A phenylalanine on a short helical stretch, with a leucine beside it and two aspartates just beyond, marks this site on a bacterial plasmid pRiA4b Orf3-like domain-containing protein. The binder is a nanobody, numbered sequentially along its chain rather than by an antibody scheme. All structures and effects described here come from computation, not from experiment.

Target: MSKSSIYQLKISWNKKIHRIIAIKGNSSLYKLAEFIIHAYNFDFDHAFGFYNNIKKRYDSTEKYELFADDGYECSPGAKGVSKTYLCDVFEKEKKMLFMFDYGDGWEFIVECIDVLEPTPKIKYPHILEKEGRAPKQYR

Starting binder: EVQLVESGGGLVQTGDSLRLSCAASGSIVNPLFEAWFRQAPGKQRELVARVMSSGSIDYADFAKVRFTISRDTAKQTVYLQMSSLRPEDTAVYYCAVYANDRLYWGQGTQVTVSS

Predicted starting complex, target first:
């Protein structure tokens, strides 16, 4: 049921800049990361992770990292991203920190704002809303 | 279906150099990273070097000075230049490519370094 559900996620860079996306619950965290970066018009070219402690990333009890897929240079207790699915991570009102590019430190807050039934003939994932001009990844 | 094929391994003496190559058969679209791993008898597989599509590179500590990862994106080929080889570098060396939500592995090439 949640695997077939549509997750509406708000992806905030700051108070003024966000994207709202609709994505299937059976999407991997890798696919979510790729689509977030697409929504911000970045190149998907760095390591990333999702963390449940937004204020103190290193204190997170849920950690999902690209490098946990190959098992090297990942945080202790981190799970991978290619076989971890949105429906197993998110629920309405849950927030996660999304870190992209640990060198430059791009941090986004990912909030699940709703879980809905799919609309027939609608393609997922897609962007529901863009607020504000995306920052530039490289200057 | 993508297959990775390593070559360039063999038996060498302490102090020698080797260059390993890994070529993809089939198209890999926008790999996120390419890497070399190694596994010595009785040990766990370990990272040697990893290059991200951004160009940034991670080396294991034992590899930082003596080994260089590089790639030729036009040929879909990744290389590991190994110098000052030592007996403890004896292992099967594996190529890995992370693309499209999947980590691909080669079958490995044996490197044996004698005294």
């Amino acid at each position: 049921m949640s695997k077939s559900s549509i997750y509406q996620l708000k992806i905030s860079w700051n108070k003024k800049i966000h994207r709202i996306i609709a994505i299937k619950g059976n999407s991997s965290l890798y696919k979510l990361a790729e689509f977030i970066i697409h929504a911000y018009n970045f190149d998907f070219d760095h390591a990333f992770g999702f963390y449940n402690n937004i204020k103190k990333r290193y204190d997170s009890t849920e950690k999902y990292e690209l490098f946990a897929d190959d098992g090297y240079e990942c945080s202790p207790g981190a799970k991978g991203v290619s076989k971890t699915y949105l429906c197993d991570v998110f629920e309405k009102e849950k927030k996660m920190l999304f870190m992209f590019d640990y060198g430059d430190g791009w941090e986004f807050i990912v909030e699940c704002i709703d879980v809905l039934e799919p609309t027939p003939k609608i393609k997922y994932p897609h962007i529901l809303e863009k607020e504000g001009r995306a920052p530039k990844q490289y200057r | 279906e993508v297959q990775l094929v390593e070559s360039g391994g063999g038996l060498v003496q302490t102090g020698d150099s080797l260059r390993l190559s890994c070529a993809a058969s089939g198209s890999i679209v926008n790999p996120l990273f390419e890497a070399w791993f190694r596994q010595a008898p009785g040990k766990q597989r370990e990272l040697v070097a990893r290059v991200m599509s951004s160009g940034s590179i991670d080396y294991a500590d034992f590899a930082k000075v003596r080994f260089t990862i590089s790639r030729d994106t036009a040929k879909q080929t990744v290389y590991l230049q190994m110098s000052s080889l030592r007996p403890e570098d004896t292992a099967v060396y594996y190529c890995a490519v992370y693309a499209n939500d999947r980590l691909y592995w080669g079958q490995g090439t044996q490197v044996t370094v004698s005294s």

That phenylalanine is the target's F67. In the starting model, binder residues F33 in CDR1 and R50 and M52 in CDR2 gather around it. CDR2 also meets the target's loop at D45 and H46, CDR3 reaches the helix carrying Y30 and K31, and the framework rests against Y72. Each design edits the working design, meaning the best so far, and is compared with it.

F33N in the binder's CDR1 is expected to lower affinity for the target sharply. The phenylalanine lies against the target's L66 and F67, while the asparagine variant gives no reliable pose. A small polar amide is probably a poor substitute for a ring on this hydrophobic patch. The starting binder remains the working design.

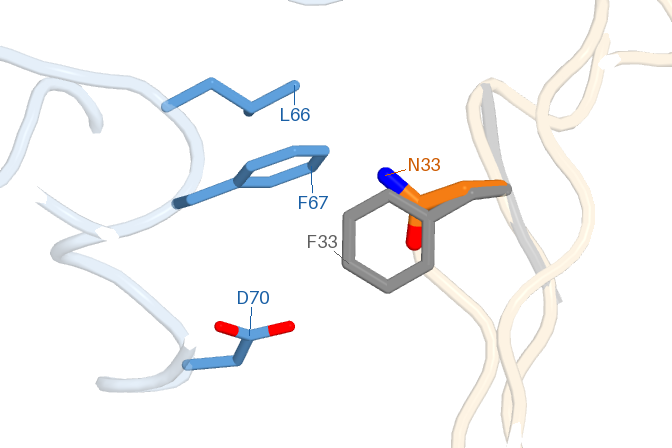
F33N laid onto the earlier pose near target L66, F67 and D70, with the old side chain gray, the new one orange and target residues blue. Only one of the repeated predictions is pictured each time, with dashes for its possible hydrogen bonds; the text counts only contacts that most of the models share.

Our calculations indicate that Y98N/D101S, both in CDR3, strongly disfavors complex formation. Binder Y98 covers the target's Y30, L66 and D69 and hydrogen-bonds to D69, whereas asparagine offers only a hydrogen bond to Y30. At binder position 101, serine still touches Y30 but gives up the aspartate's contacts with K31 and S82 and its hydrogen bond to S28. The salt bridge from binder R50 to target D70 also disappears. Shortening both side chains plausibly leaves too little contact, and the pair is dropped.

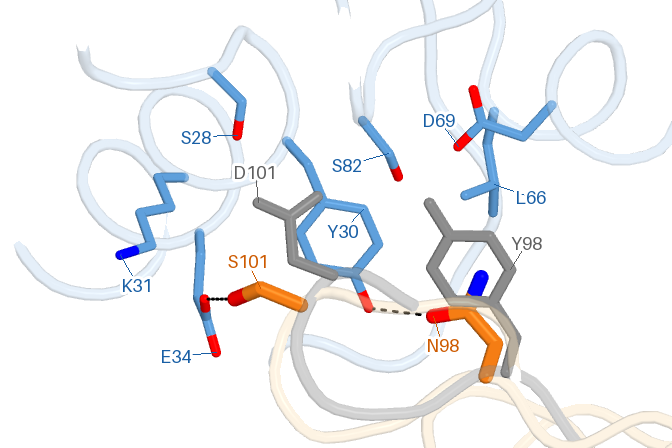
Y98N/D101S with target S28, Y30, K31, L66, D69 and S82.

F33Y is predicted to improve binding. The ring stays against the target's L66 and F67, and the added hydroxyl forms a hydrogen bond to D70. Tyrosine seems to suit a hydrophobic patch with an acidic rim because it can serve both parts. Although binder S53 loses its contact with target D45, the edit enters the working design.

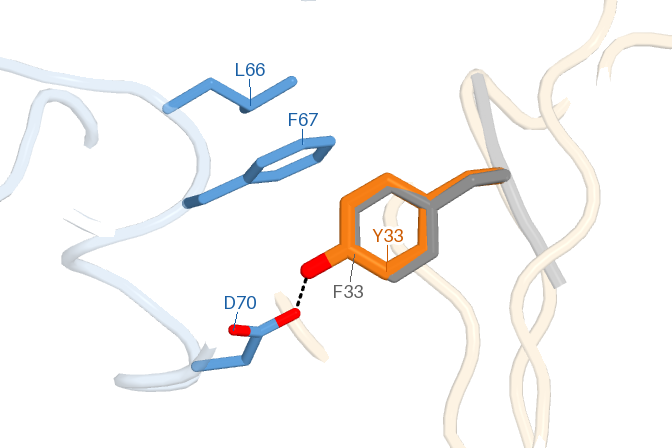
F33Y with target L66, F67 and D70.

If D58H/D101Y is applied, predicted binding goes down. In CDR2, histidine replaces an acid close to the target's E73 and hydrogen-bonds to that glutamate. In CDR3, the tyrosine lies along target Y30 and K31 and bonds to E34, but leaves S28 and S82. Binder N100 also loses a hydrogen bond to K31. These losses may outweigh the new bonds, though neither edit can be blamed alone. Neither is kept.

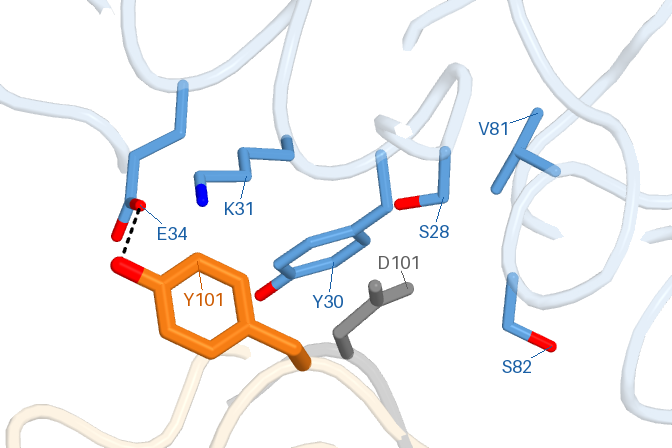
D101Y with target S28, Y30, K31, E34 and S82.

Y33Q/R50G/D101F is expected to lower affinity greatly, and the complex can no longer be modelled with confidence. The edits remove the binder's ring from target L66 and F67, the arginine that pairs with D70 and bonds to the backbone of Y72, and the carboxylate that bonds to S28. Any of these losses could matter, and the working design stands.

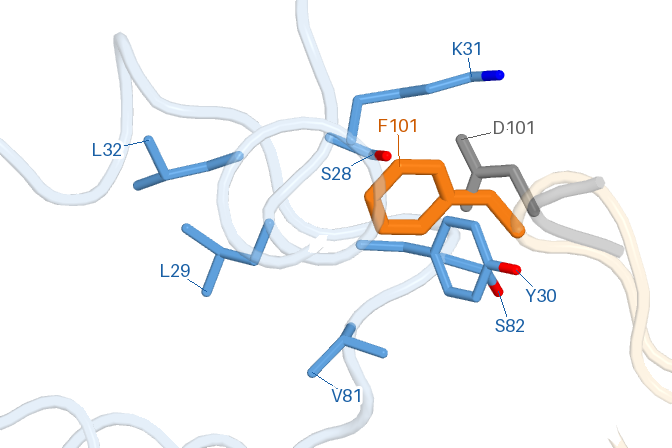
D101F superimposed on the earlier pose, with target S28, Y30, K31 and S82.

The calculations indicate that R50K/Y98W/L103W strongly disfavors the complex, leaving no trustworthy pose. Lysine keeps the charge of binder R50 but lacks its broad, branched hydrogen-bonding group. In CDR3, tryptophans replace the tyrosine bonded to target D69 and the leucine resting on D70, perhaps crowding that helix. Even edits within a chemical family can be costly in combination, and these are set aside.

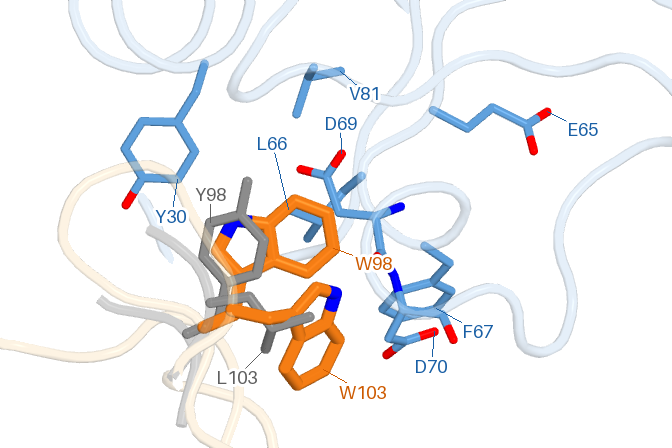
Y98W/L103W laid onto the earlier pose, with target Y30, L66, D69 and D70.

L32I/S54T/L103F is predicted to weaken binding severely, with no dependable placement of the binder. Beforehand, L32 in CDR1 sits against the target's F44, D45 and L66, S54 in CDR2 bonds to the backbone of D45, and L103 touches D70. Isoleucine and threonine both branch close to the backbone, and phenylalanine adds bulk, so a poorer fit is one possible cause. None is carried forward.

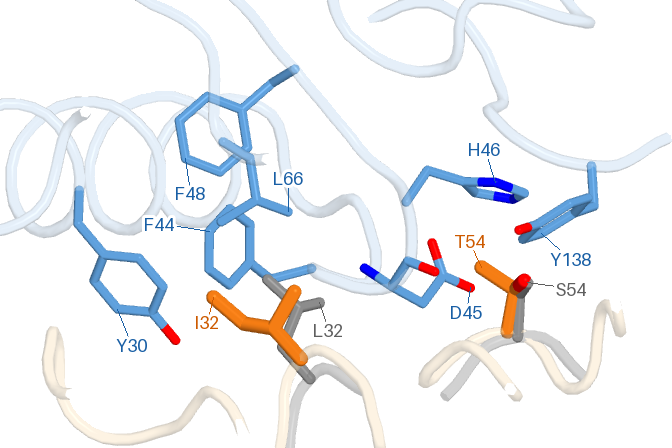
L32I/S54T superimposed on the earlier pose, with target F44, D45, H46 and L66.

With S54Y applied, modelled binding goes down. The tyrosine still touches the target's D45 and H46, but the serine's hydrogen bonds to D45 are gone, including the one that joins the two backbones. Binder S53 picks up a bond to the D45 backbone, while N100 loses its bond to K31. A large ring probably hinders the close approach of the two loops, and serine stays.

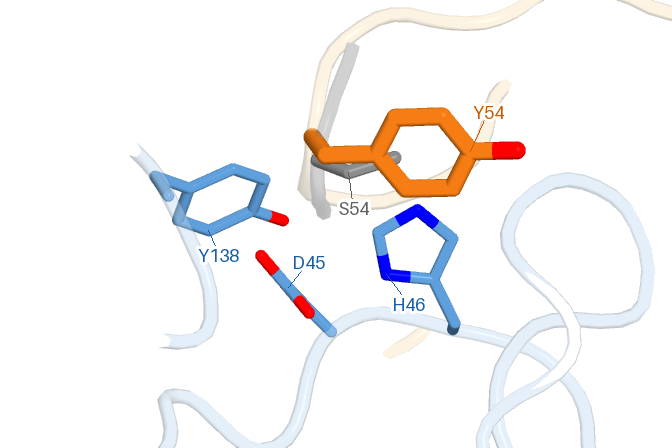
S54Y with target D45, H46 and Y138.

L32W/R50K/S54N is expected to reduce affinity steeply, and its pose is too uncertain to read contacts from. It puts a much larger residue where binder L32 meets target F44 and L66, replaces the arginine paired with D70, and alters the serine beside D45. Each is a plausible contributor, and all are discarded.

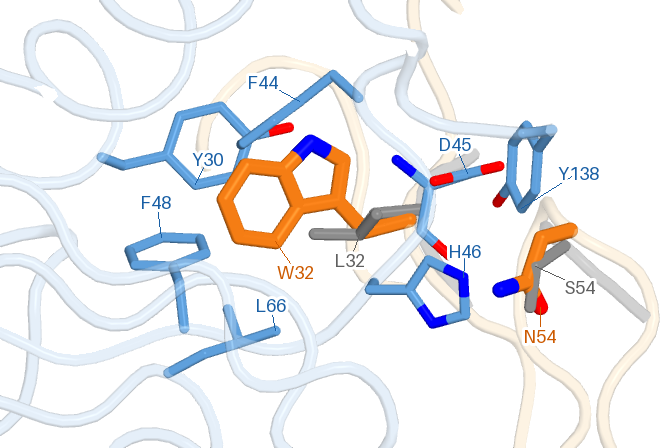
L32W/S54N laid onto the earlier pose, with target F44, D45, H46 and L66.

Our calculations indicate that Y98L alone strongly disfavors complex formation. No convincing pose emerges. Leucine is hydrophobic, but it has neither the flat ring that lies against the target's Y30 and L66 nor the hydroxyl that bonds to D69. This single edit suggests that hydrophobicity is not enough at binder position 98, so the tyrosine remains.

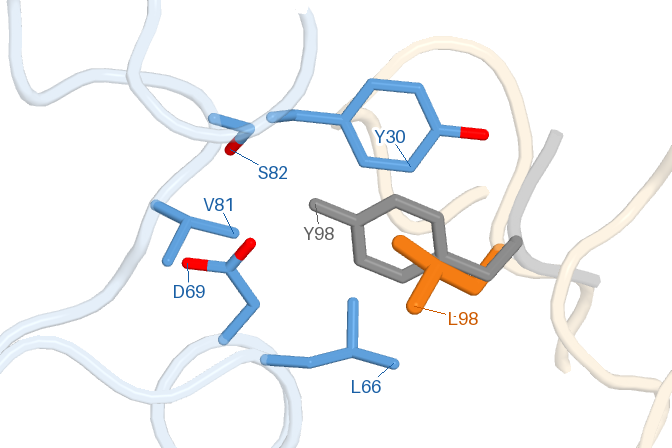
Y98L superimposed on the earlier pose, with target Y30, L66 and D69.

D58Y/D101E improves predicted binding. At binder position 58, an acid near the target's E73 gives way to a ring that rests on F67. At position 101, glutamate keeps the contacts with target Y30, K31 and S82 and the hydrogen bond to S28, and its extra methylene apparently lets it form a salt bridge with K31. In the framework, R45 takes over from L47 in touching target Y72. Both edits make chemical sense, but their shares cannot be separated, and they join F33Y in the working design.

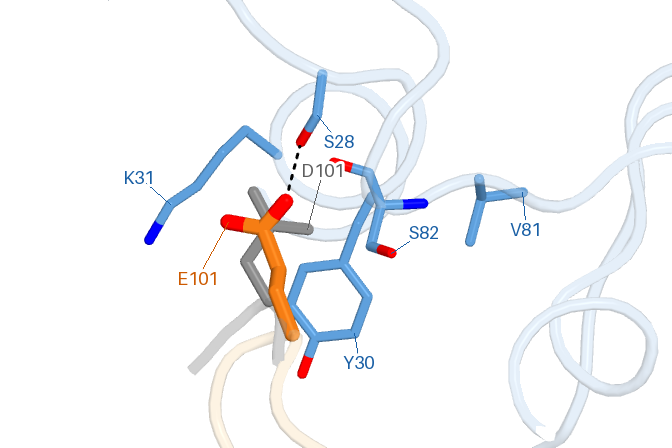
D101E with target S28, Y30, K31 and S82.

If L32D/Y98R/L103I is applied, binding is predicted to fall. The arginine keeps the tyrosine's contacts with target Y30, L66 and D69, forms a salt bridge with D69 and bonds to S82. Isoleucine touches D70 much as leucine does. The aspartate at binder position 32, however, leaves F44, D45 and L66 and bonds to Y30 instead. Losing that hydrophobic contact may be the main cost, although the edits are not tested separately here. The working design is unchanged.

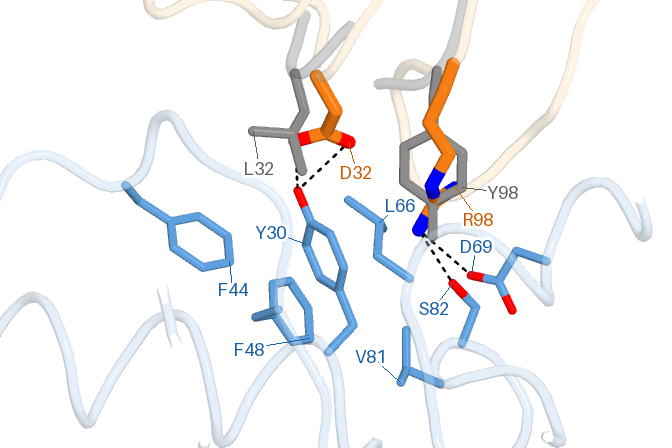
L32D/Y98R with target Y30, F44, L66, D69 and S82.

S54G is expected to leave affinity about the same. Glycine gives up the serine's side-chain contacts with the target's D45 and H46 but keeps the backbone-to-backbone hydrogen bond to D45. Since tyrosine loses that bond and fares worse, the main chain seems to matter more here than the hydroxyl. With no clear gain, the edit is not adopted.

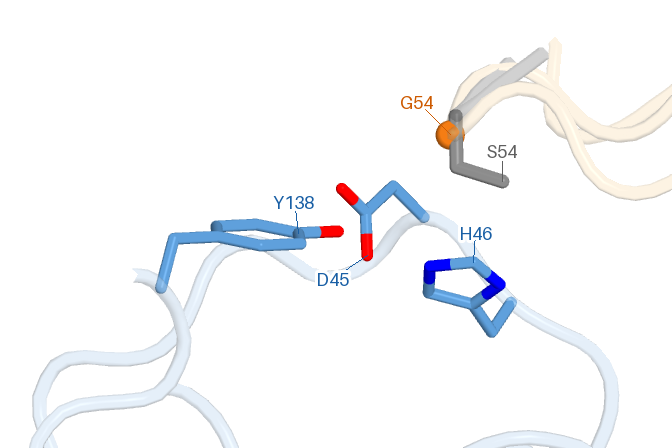
S54G with target D45, H46 and Y138.

The calculations indicate that N30R/S56D is roughly neutral toward complex formation. Binder position 30, in CDR1, has no lasting target contact as either asparagine or arginine. In CDR2, S56 only grazes the target's H46, while aspartate hydrogen-bonds to it but also comes near the target's own D101. The bond and the charge repulsion may offset each other. The working design stays as it is.

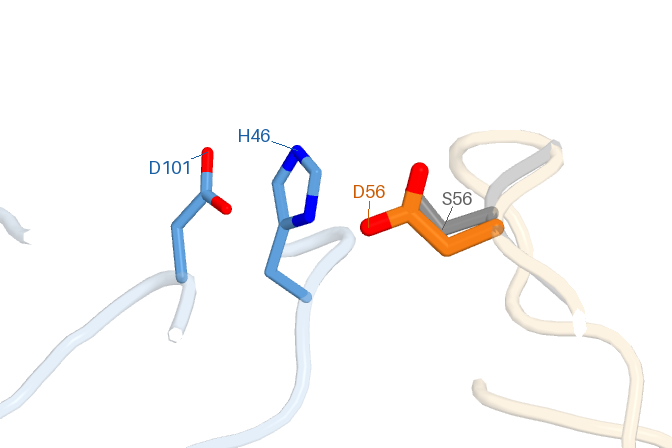
S56D with target H46 and D101.

N30R/S54G/S56D is predicted to improve binding, although its two parts are each about neutral. Binder G54 keeps the backbone bond to target D45, D56 bonds to H46 while still near the target's D101, and R30 makes no steady contact. Perhaps glycine lets CDR2 settle better around H46, but the contacts resemble those of the separate designs and do not explain the gain. All three edits enter the working design.

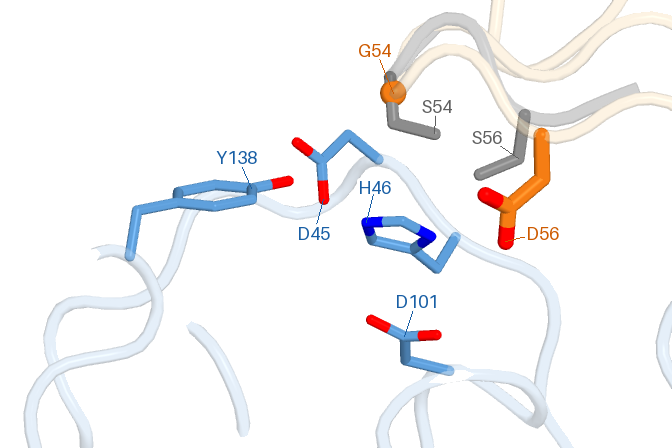
S54G/S56D with target D45, H46 and D101.

If R50H/Y58H/Y98I is applied, predicted binding drops a long way. Histidine at binder position 50 still touches target F67 but loses the salt bridge to D70 and the bond to the Y72 backbone. Position 58 moves from F67 to E73. Isoleucine at 98 retains only L66, losing Y30 and D69. The likely cost is the removal of polar anchors together with aromatic packing, and the edits are rejected.

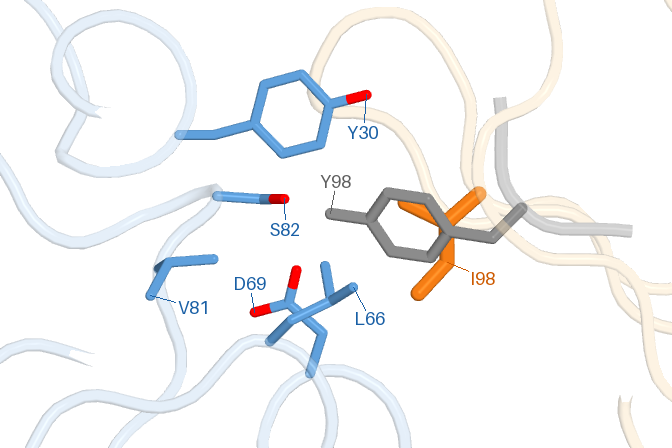
Y98I with target Y30, L66 and D69.

The best design overall carries N30R/F33Y/S54G/S56D/D58Y/D101E. It has a confidently modelled interface and is predicted to bind far better than the starting nanobody.

Final binder: EVQLVESGGGLVQTGDSLRLSCAASGSIVRPLYEAWFRQAPGKQRELVARVMSGGDIYYADFAKVRFTISRDTAKQTVYLQMSSLRPEDTAVYYCAVYANERLYWGQGTQVTVSS

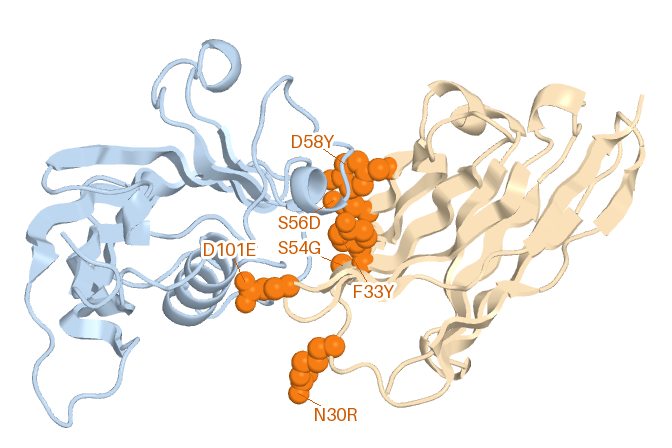
The whole final complex, with the target pale blue, the binder pale orange and side chains that differ from the start as orange spheres.

The predictions favor a binder that covers the target's L66 and F67 while offering hydrogen-bond donors to the neighboring D69 and D70. Tyrosines at binder positions 33 and 98 do both jobs and have the clearest support from single edits. R50 adds a salt bridge to D70, and leucines at 32 and 103 pack against the target, though the case for these rests on combined edits. Tyrosine at 58 and glutamate at 101 are favored together, one resting on target F67 and the other pairing with K31. Beside the target's D45 and H46, the models prefer a small residue at binder position 54 that preserves the backbone bond, with glycine helping only in company with R30 and D56.

The changes to avoid are a small polar residue at binder position 33, an aliphatic one at 98 and a bulky ring at 54. Every design that replaces L32, R50 or L103 also fares worse in the predictions, so those residues are best retained.